# Side-chain changes in a minibinder against Pseudomonas CheW

A loop histidine stands out in the binding site on CheW, a chemotaxis protein from Pseudomonas, as a polar ring beside a patch of leucine, valine and alanine. The binder is a helical protein of 63 residues. All structures and outcomes described here are computed predictions, and none comes from an experiment.

Target sequence: LRVERPCLRLLHSQQNGFRLGEEWFGLATGSLVEVAPMNPIHSLPHQRSRALQGVTNVRGALVACLSLGELLDLEPGAAPVSERRVVPRMLIISAAGGPVVAPVEEVDGIHAIPLARILPPNHADGQASRRHVAGVLQWRERSITLLDEGPLLQAVARSLA

Starting binder sequence: VRNNEIIRRILRRLDRDDLLELYREVLRDFDRLERRGNFSPEDRRDYRDFLRQILRIYRRKRR

A model of the two together, with the target as the first chain:
């Protein structure tokens, strides 16, 4: 039953798919805690961090809410968003010192992506800086930019220092 | 876990007036959402816990 070749299971990357503007991204499941419903974000006075949007309610807990676009140095999206039935979600990200959340415009679930299908970051044509990109691929009619967990978590730490 | 160093650091920068303003803003949102009928019993409980947490932090700032 598959136990004779355990490295075959390591030939795939489990990726959470999500959208910001016209771009689709993937983030390996090891860097995400879960997807949560969108709750109101309450801004904080006297805050200087560009990424810190405020605080929000995650199952009764106070959690910091960060702009993923600011964390990834994305340019503001100019693409039209025509879908109205899409409900935004929050990604809960496990960071040093505790969880934080980042709003995303759409989530696509978890996908097992073959490593052989992933192209290196220098093939990236998207808006994200290559320092945040672990790879790129075409997947199910979409161009997906796979994010590098390391630089993302460093950006989270920097924005909250 | 409730022991979130990130949120504690952020809220430590707020004075008592700032925390009270945050509390009022959250309460207004709670009331608005409640009137729209979008709250499950679980959502209501979560929002009440959220408000209590802000008050707990506010009380620690008195002295």
């Amino acid at each position: 039953l598959r136990v004779e070749r355990p490295c075959l299971r390591l030939l795939h990357s489990q990726q959470n798919g999500f959208r910001l503007g016209e771009e689709w991204f993937g983030l390996a499941t090891g860097s995400l805690v879960e997807v949560a419903p969108m709750n109101p974000i309450h801004s904080l006075p006297h805050q200087r961090s560009r990424a810190l949007q405020g605080v929000t309610n995650v199952r009764g807990a106070l959690v910091a809410c960060l702009s993923l676009g600011e964390l990834l140095d994305l340019e503001p999206g100019a693409a039209p968003v025509s879908e109205r039935r899409v409900v935004p979600r929050m990604l809960i990200i496990s960071a040093a010192g505790g969880p934080v959340v980042a709003p995303v415009e759409e989530v696509d679930g978890i996908h097992a992506i073959p490593l052989a299908r992933i192209l290196p970051p220098n093939h990236a044509d998207g808006q994200a800086s290559r320092r945040h990109v672990a790879g790129v691929l075409q997947w199910r009619e979409r161009s997906i930019t796979l994010l590098d967990e390391g630089p993302l978590l460093q950006a989270v730490a920097r924005s909250l220092a | 876990v409730r022991n979130n160093e990130i949120i504690r650091r952020i809220l430590r920068r707020l004075d008592r007036d700032d925390l009270l303003e945050l509390y009022r803003e959250v309460l207004r949102d709670f009331d608005r959402l409640e009137r729209r009928g979008n709250f499950s019993p679980e959502d209501r409980r979560d929002y009440r816990d959220f408000l209590r947490q802000i008050l707990r932090i506010y009380r620690r700032k008195r002295r």

The binder's first helix lies against target Leu52, Val55, Leu62 to Ala64, and the loop around Gly97. Its second helix runs along the target loop carrying the histidine, His42, and its third meets the target stretch from Thr56 to Leu62. Each variant is made from the running best and compared with it. Residues belong to the binder unless assigned to the target.

## 1. Positions 25 and 26

With leucine in place of Glu25 and histidine in place of Val26, both in the second helix, the variant is inferior by the score. Leu25 still rests against target His42, but His26 leaves that ring, touching target Leu62 and hydrogen bonding to target Asn57 and the Gly60 backbone. Phe50 also loses target His42. The new bonds may not make up for thinner packing around the ring, and the starting design is retained.

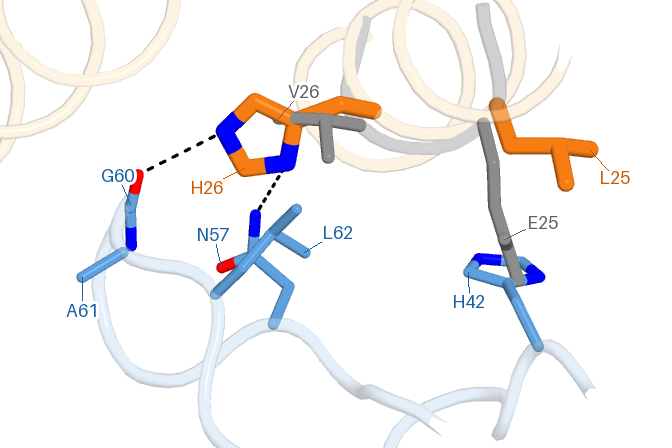
Leucine in place of Glu25 and histidine in place of Val26, with the old binder laid onto the new pose, old side chains gray, new ones orange, and target residues including His42, Asn57 and Gly60 blue. Here and below, any dashes link polar atoms that lie close in one sampled model; a bond that most other predictions lack is treated as absent in the text.

## 2. Position 10

Leucine in place of Ile10, in the first helix, is superior by the score and enters the running best. Both side chains lie against target Leu52, so the contacts alone do not explain the gain. Leucine branches farther from the backbone and generally suits a helix better, which may help here.

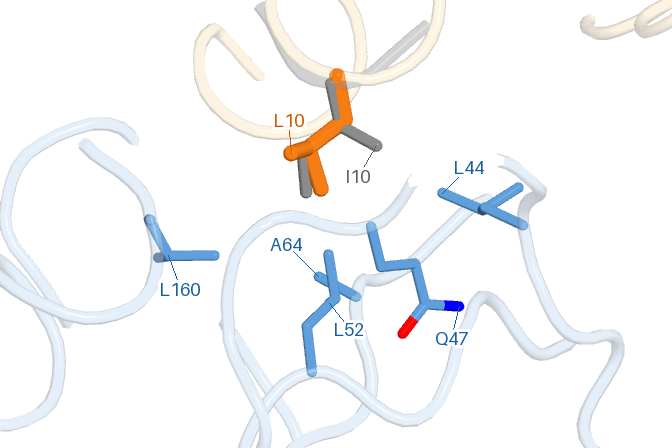
Leucine in place of Ile10, with target Leu44, Leu52, Ala64 and Leu160.

## 3. Positions 18 and 53

Glutamate in place of Asp18 and phenylalanine in place of Gln53 give an inferior design by the score. On the second helix, Glu18 keeps target Pro45 and adds target His46. On the third, Gln53 touches target Leu62 and hydrogen bonds to the target backbone at Gly60 and Leu62, whereas Phe53 finds no lasting partner. A phenyl ring cannot supply those bonds, a possible cost, although the two changes are not separated.

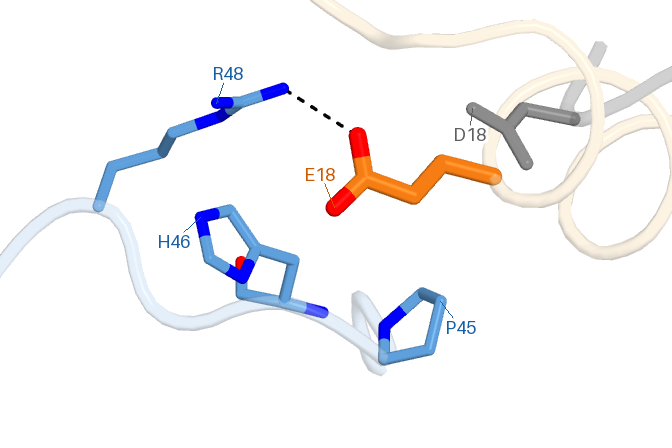
Glutamate in place of Asp18, with target Pro45, His46 and Arg48.

## 4. Positions 25 and 53

By the score, aspartate in place of Glu25 with glutamate in place of Gln53 is inferior. The shorter Asp25 still reaches target His42, but Glu53 has no stable contact. Glutamate has nearly the shape of glutamine but lacks its amide hydrogen bond donor, which may be why the bonds to the target backbone disappear.

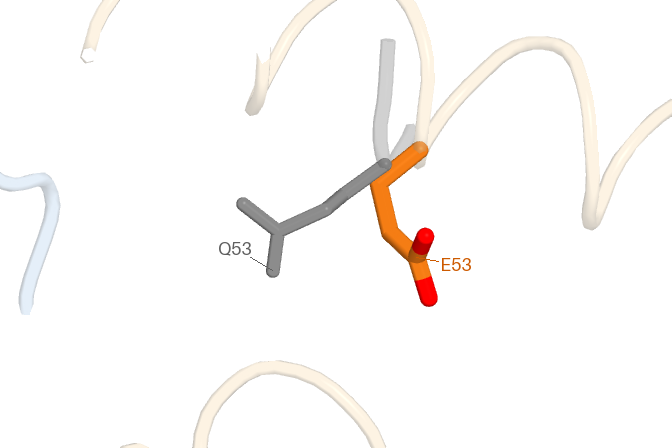
Glutamate in place of Gln53, with the old binder laid onto the new pose and no target residue near enough to draw.

## 5. Positions 29 and 54

This variant carries glutamate in place of Asp29 and glutamine in place of Ile54, and it is far inferior by the score. Asp29, in the second helix, sits against target Pro40 and hydrogen bonds to target His42; Glu29 instead meets target Arg59 and Gly60 in a different binding pose. In the third helix, Gln54 gives up isoleucine's nonpolar contact with target Leu62. Either the longer acid or the added polarity could unsettle the original arrangement.

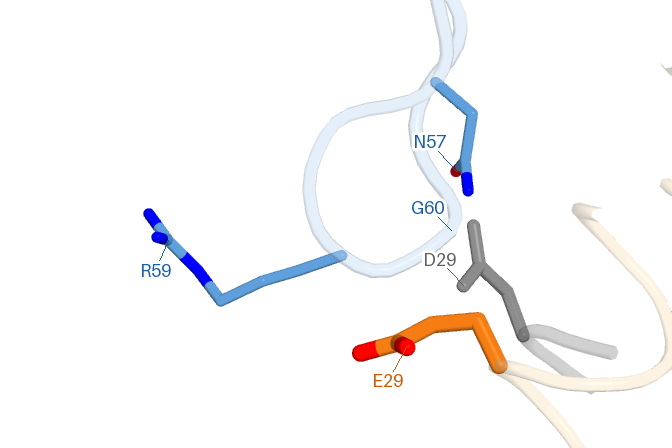
Glutamate in place of Asp29, with target Asn57, Arg59 and Gly60 and the old binder laid onto the new pose.

## 6. Positions 46 and 53

Asparagine in place of Asp46 and tyrosine in place of Gln53, both in the third helix, prove inferior by the score. Asp46 touches target Arg59 and Gly60, while Asn46 keeps only the glycine and hydrogen bonds to its backbone. Tyr53 holds none of glutamine's contacts, and Phe50 moves from target His42 to target Val55. The losses plausibly outweigh the new bond.

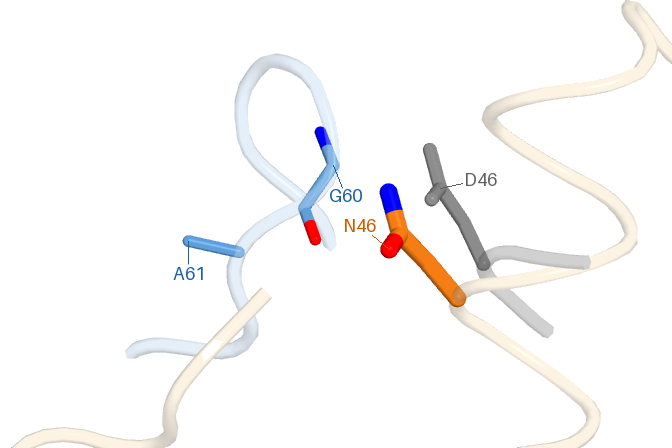
Asparagine in place of Asp46, with target Gly60 and Ala61 and the old binder laid onto the new pose.

## 7. Positions 5 and 46

The pairing of aspartate in place of Glu5 and serine in place of Asp46 is inferior by the score. Ser46 trades packing on target Arg59 and Gly60 for hydrogen bonds to target Asn57 and the Gly60 backbone. At the start of the first helix, Asp5 loses the backbone bond to target Gly97, and neighbouring Asn4 loses its bond to target Pro99. Loosening of this end may contribute.

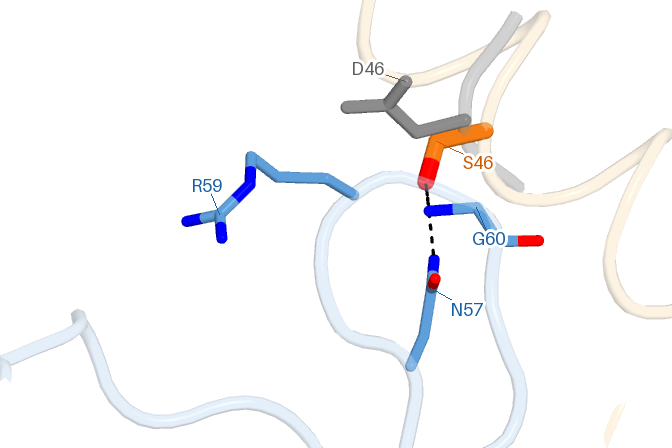
Serine in place of Asp46, with target Asn57, Arg59 and Gly60.

## 8. Positions 7 and 29

Methionine in place of Ile7 and threonine in place of Asp29 make a variant that is superior by the score, and both are carried forward. Met7, in the first helix, keeps isoleucine's contacts with target Leu62, Val63 and Ala64 and also reaches target Val55. Thr29 stays against target Pro40 and His42 without aspartate's hydrogen bond. Flexible methionine may fill the nonpolar patch more fully, but neither change can be credited alone.

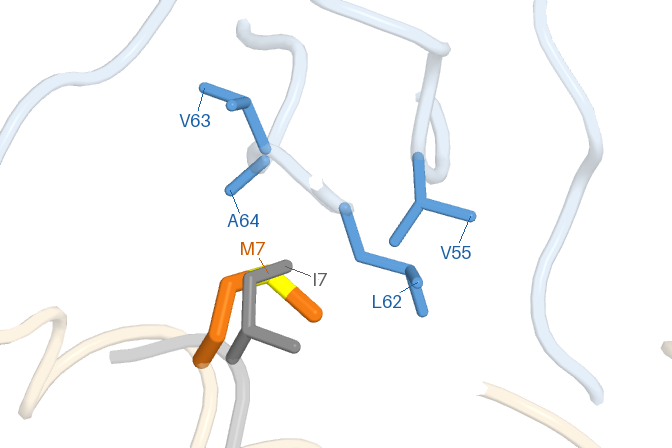
Methionine in place of Ile7, with target Val55, Leu62, Val63 and Ala64.

## 9. Positions 13 and 47

With tryptophan in place of Arg13 and leucine in place of Tyr47, the design is far inferior by the score. In the running best, Arg13 ends the first helix with a hydrogen bond to the backbone of target Ala161, and Tyr47 in the third touches target Asn57. The variant cannot be placed reliably on the target, so there are no new contacts to interpret.

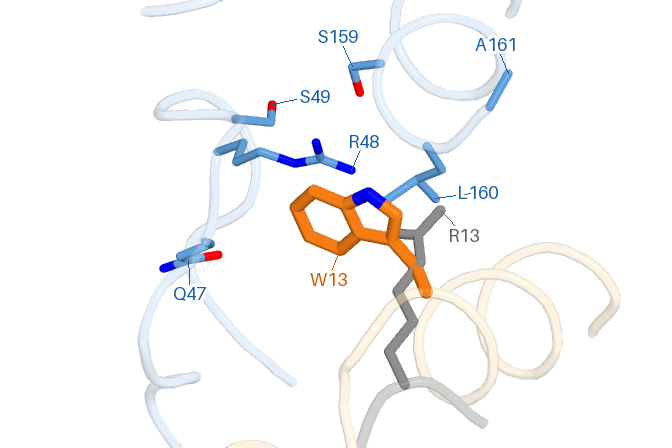
Tryptophan in place of Arg13, with target Gln47, Arg48, Leu160 and Ala161.

## 10. Positions 14 and 25

Arginine in place of Leu14 and aspartate in place of Glu25 leave the design about level by the score, and neither is kept. In the loop after the first helix, Leu14 touches target Pro45; Arg14 hydrogen bonds to that proline's backbone and lies against target Leu44. Asp25 exchanges packing for a hydrogen bond to target His42. Leu11 loses target Leu62, perhaps offsetting the new bonds.

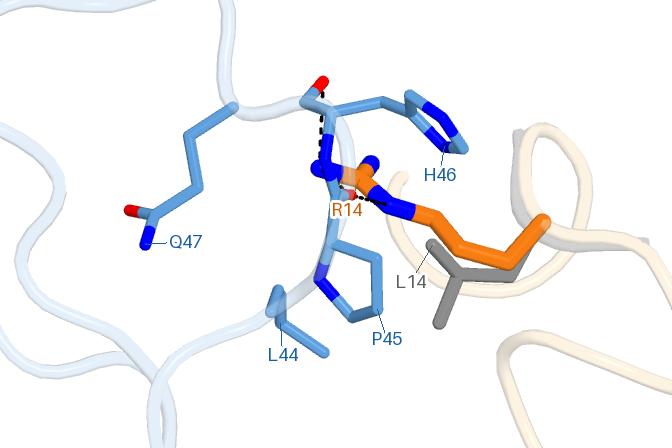
Arginine in place of Leu14, with target Leu44, Pro45, His46 and Gln47.

## 11. Positions 1 and 50

By the score, methionine in place of Val1 with valine in place of Phe50 is superior, and this becomes the running best. Position 1, at the tip of the chain, has no persistent target contact in either form. In the third helix, Val50 lies against target Asn57, Gly60, Ala61 and Leu62, but lacks phenylalanine's reach to target His42 and Thr56 and the backbone bond to target Gly60. A smaller side chain may seat the helix more comfortably, though its effect is not isolated.

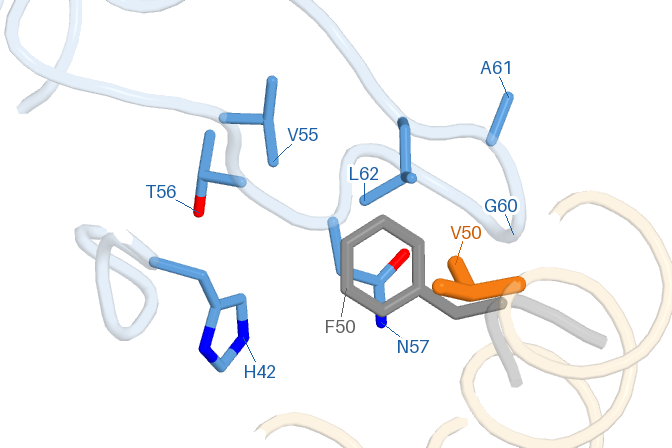
Valine in place of Phe50, with target His42, Asn57, Gly60, Ala61 and Leu62.

## 12. Positions 46 and 49

Asparagine in place of Asp46 and serine in place of Asp49 yield a comparable design by the score and are not adopted. Asn46 touches target Arg59 and Gly60 just as aspartate does. One helical turn along, Ser49 keeps the contact with target Gly60 and adds a hydrogen bond to its backbone. The two negative charges appear dispensable despite the nearby target arginine.

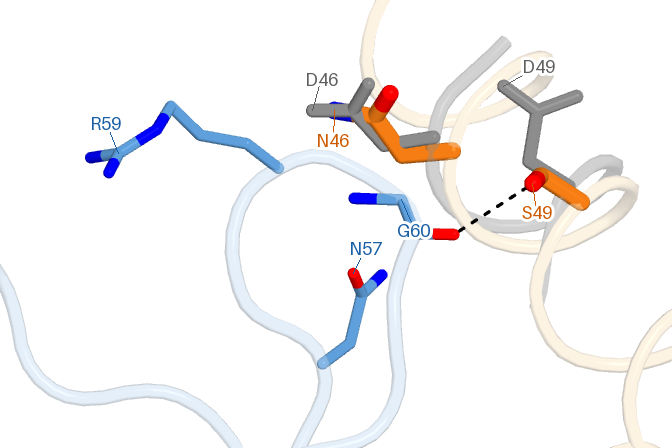
Asparagine in place of Asp46 and serine in place of Asp49, with target Asn57, Arg59 and Gly60.

## 13. Positions 49 and 53

Serine in place of Asp49 together with tyrosine in place of Gln53 is roughly equivalent by the score, so the running best stands. Ser49 again bonds to the backbone of target Gly60. Tyr53 loses glutamine's hydrogen bond to target Leu62 but, unlike in variant 6, stays against that residue. This retained packing, or the serine bond, may explain why tyrosine is tolerated here.

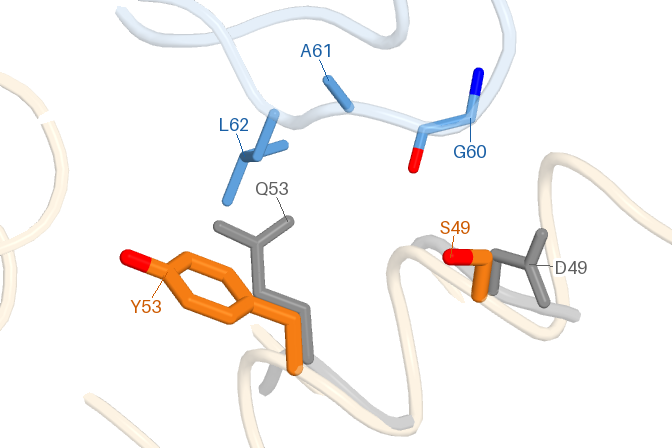
Serine in place of Asp49 and tyrosine in place of Gln53, with target Gly60, Ala61 and Leu62.

## 14. Positions 3 and 25

With glutamine in place of Asn3 and alanine in place of Glu25, the variant is about even by the score and is set aside. Either amide at position 3, ahead of the first helix, only grazes the target loop at Gly97. Ala25 gives up most of glutamate's contact with target His42, while Leu22 gains contact with the ring and may compensate.

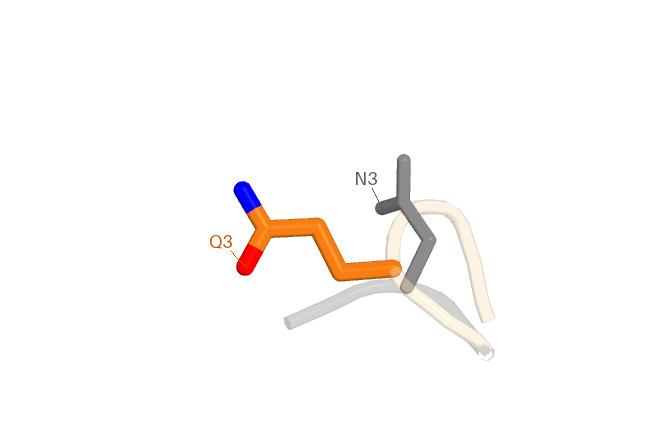
Glutamine in place of Asn3, with no target residue near enough to draw.

## 15. Positions 3 and 33

Glutamine in place of Asn3, now with alanine in place of Leu33, is inferior by the score. Gln3 remains marginal to the interface. In the second helix, Leu33 brushes target Pro40, which alanine no longer reaches. Leu22 also shifts from target Leu44 to target His42, and Tyr47 loses target Asn57. The contrast with variant 14 suggests that leucine's bulk helps to position its neighbours.

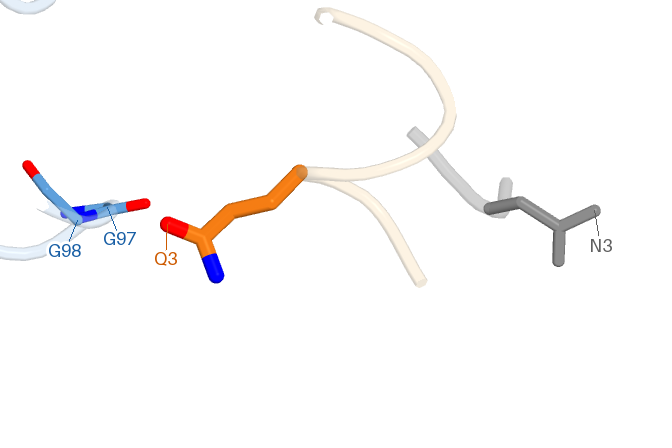
Glutamine in place of Asn3, with target Gly97 and Gly98 and the old binder laid onto the new pose.

## 16. Position 46

On its own, asparagine in place of Asp46 is neutral by the score and is not retained. Both residues lie against target Arg59 and Gly60, so their shared shape seems sufficient. This points toward Tyr53 as the liability in variant 6, although that variant has a different background.

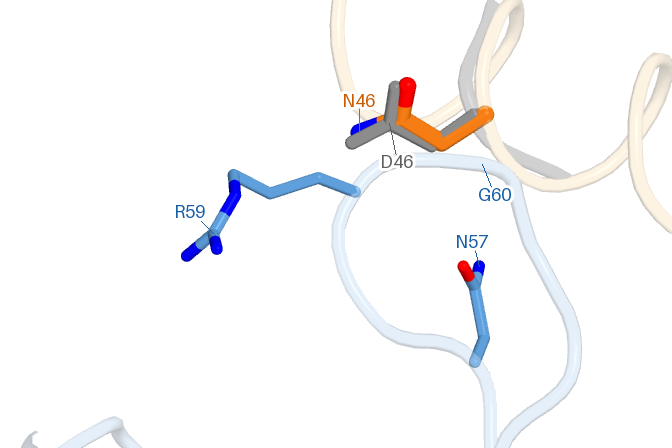
Asparagine in place of Asp46, with target Asn57, Arg59 and Gly60.

## 17. Positions 6 and 29

Threonine in place of Ile6 and asparagine in place of Thr29 render the design far inferior by the score. Ile6, in the first helix, sits against target Gly97 and Leu160 and shares a backbone hydrogen bond with the glycine; the smaller, polar Thr6 merely skims the leucine. Asn29 leaves target Pro40 and His42 for faint contact with target Arg59 and Gly60. Weakening two separate footholds at once probably accounts for the size of the drop.

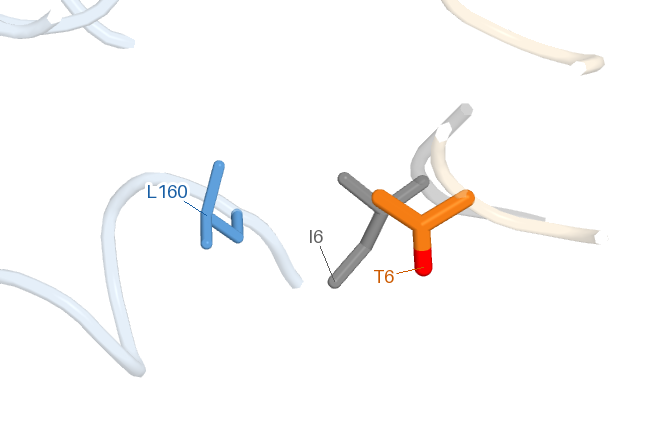
Threonine in place of Ile6, with target Leu160 and the old binder laid onto the new pose.

## 18. Position 3

Glutamine in place of Asn3, taken alone, is on a par with the running best by the score and is not kept. Asparagine grazes target Gly97, Gly98 and Pro99, and glutamine only the two glycines. The indifference of this position implicates Ala33 in the decline of variant 15.

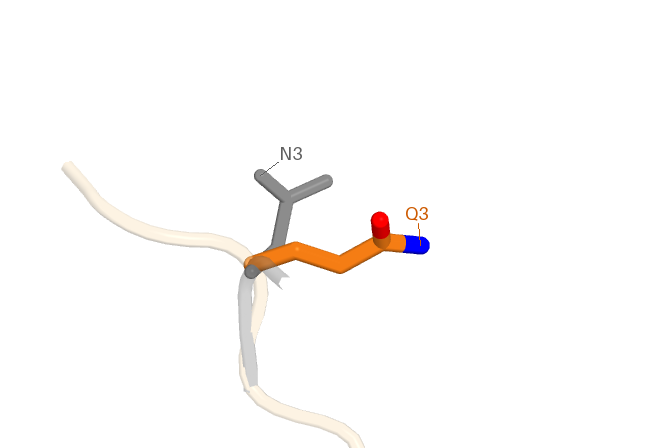
Glutamine in place of Asn3, with no target residue within drawing distance.

## 19. Positions 13 and 18

Lysine in place of Arg13 and asparagine in place of Asp18 leave the design essentially unchanged by the score, and the running best is retained. Lys13 loses arginine's hydrogen bond to the backbone of target Leu160 and makes only slight contact. Asn18 stays on target Pro45 but no longer bonds to target His46. Neither bond appears essential.

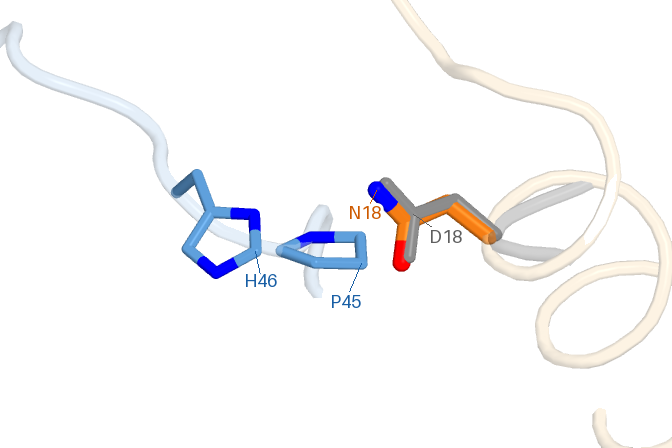
Asparagine in place of Asp18, with target Pro45 and His46.

## The final design and what CheW favors

The best design overall is variant 11, which is far superior to the start by the score and has a confidently predicted interface. It carries methionine in place of both Val1 and Ile7, leucine in place of Ile10, threonine in place of Asp29 and valine in place of Phe50.

Final binder sequence: MRNNEIMRRLLRRLDRDDLLELYREVLRTFDRLERRGNFSPEDRRDYRDVLRQILRIYRRKRR

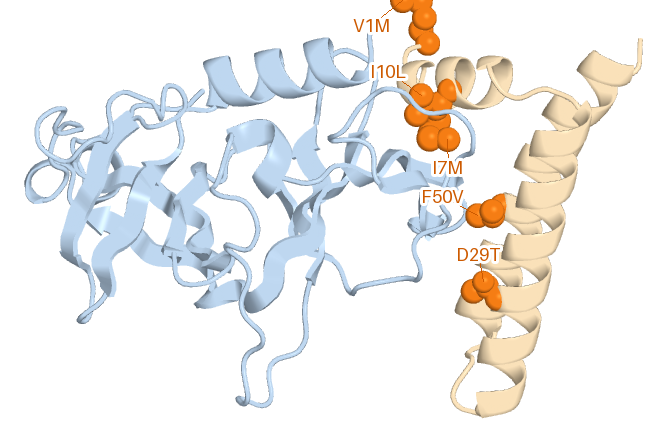
The final complex, with the target pale blue, the binder pale orange and side chains that differ from the start as orange spheres.

The predictions favor a nonpolar face on the first helix: Ile6 against target Gly97 and Leu160, Met7 across target Val55 and Leu62 to Ala64, and Leu10 on target Leu52. Of the retained changes, only Leu10 is tested alone. On the second helix, they favor compact Thr29 beside target Pro40 and His42, with leucine rather than alanine at position 33. On the third, they favor a small nonpolar residue at position 50, with Ile54 on target Leu62 and Gln53 bonded to that leucine's backbone.

Conservative changes are tolerated at binder positions 3, 13, 18 and 46, as is serine at 49, and extra hydrogen bonds bring no reliable advantage. The predictions disfavor variants in which position 53 loses the target. The largest penalties, all from paired changes, accompany a polar residue at position 6 or 54 combined with one at 29 that leaves target His42, or tryptophan at 13 combined with leucine at 47.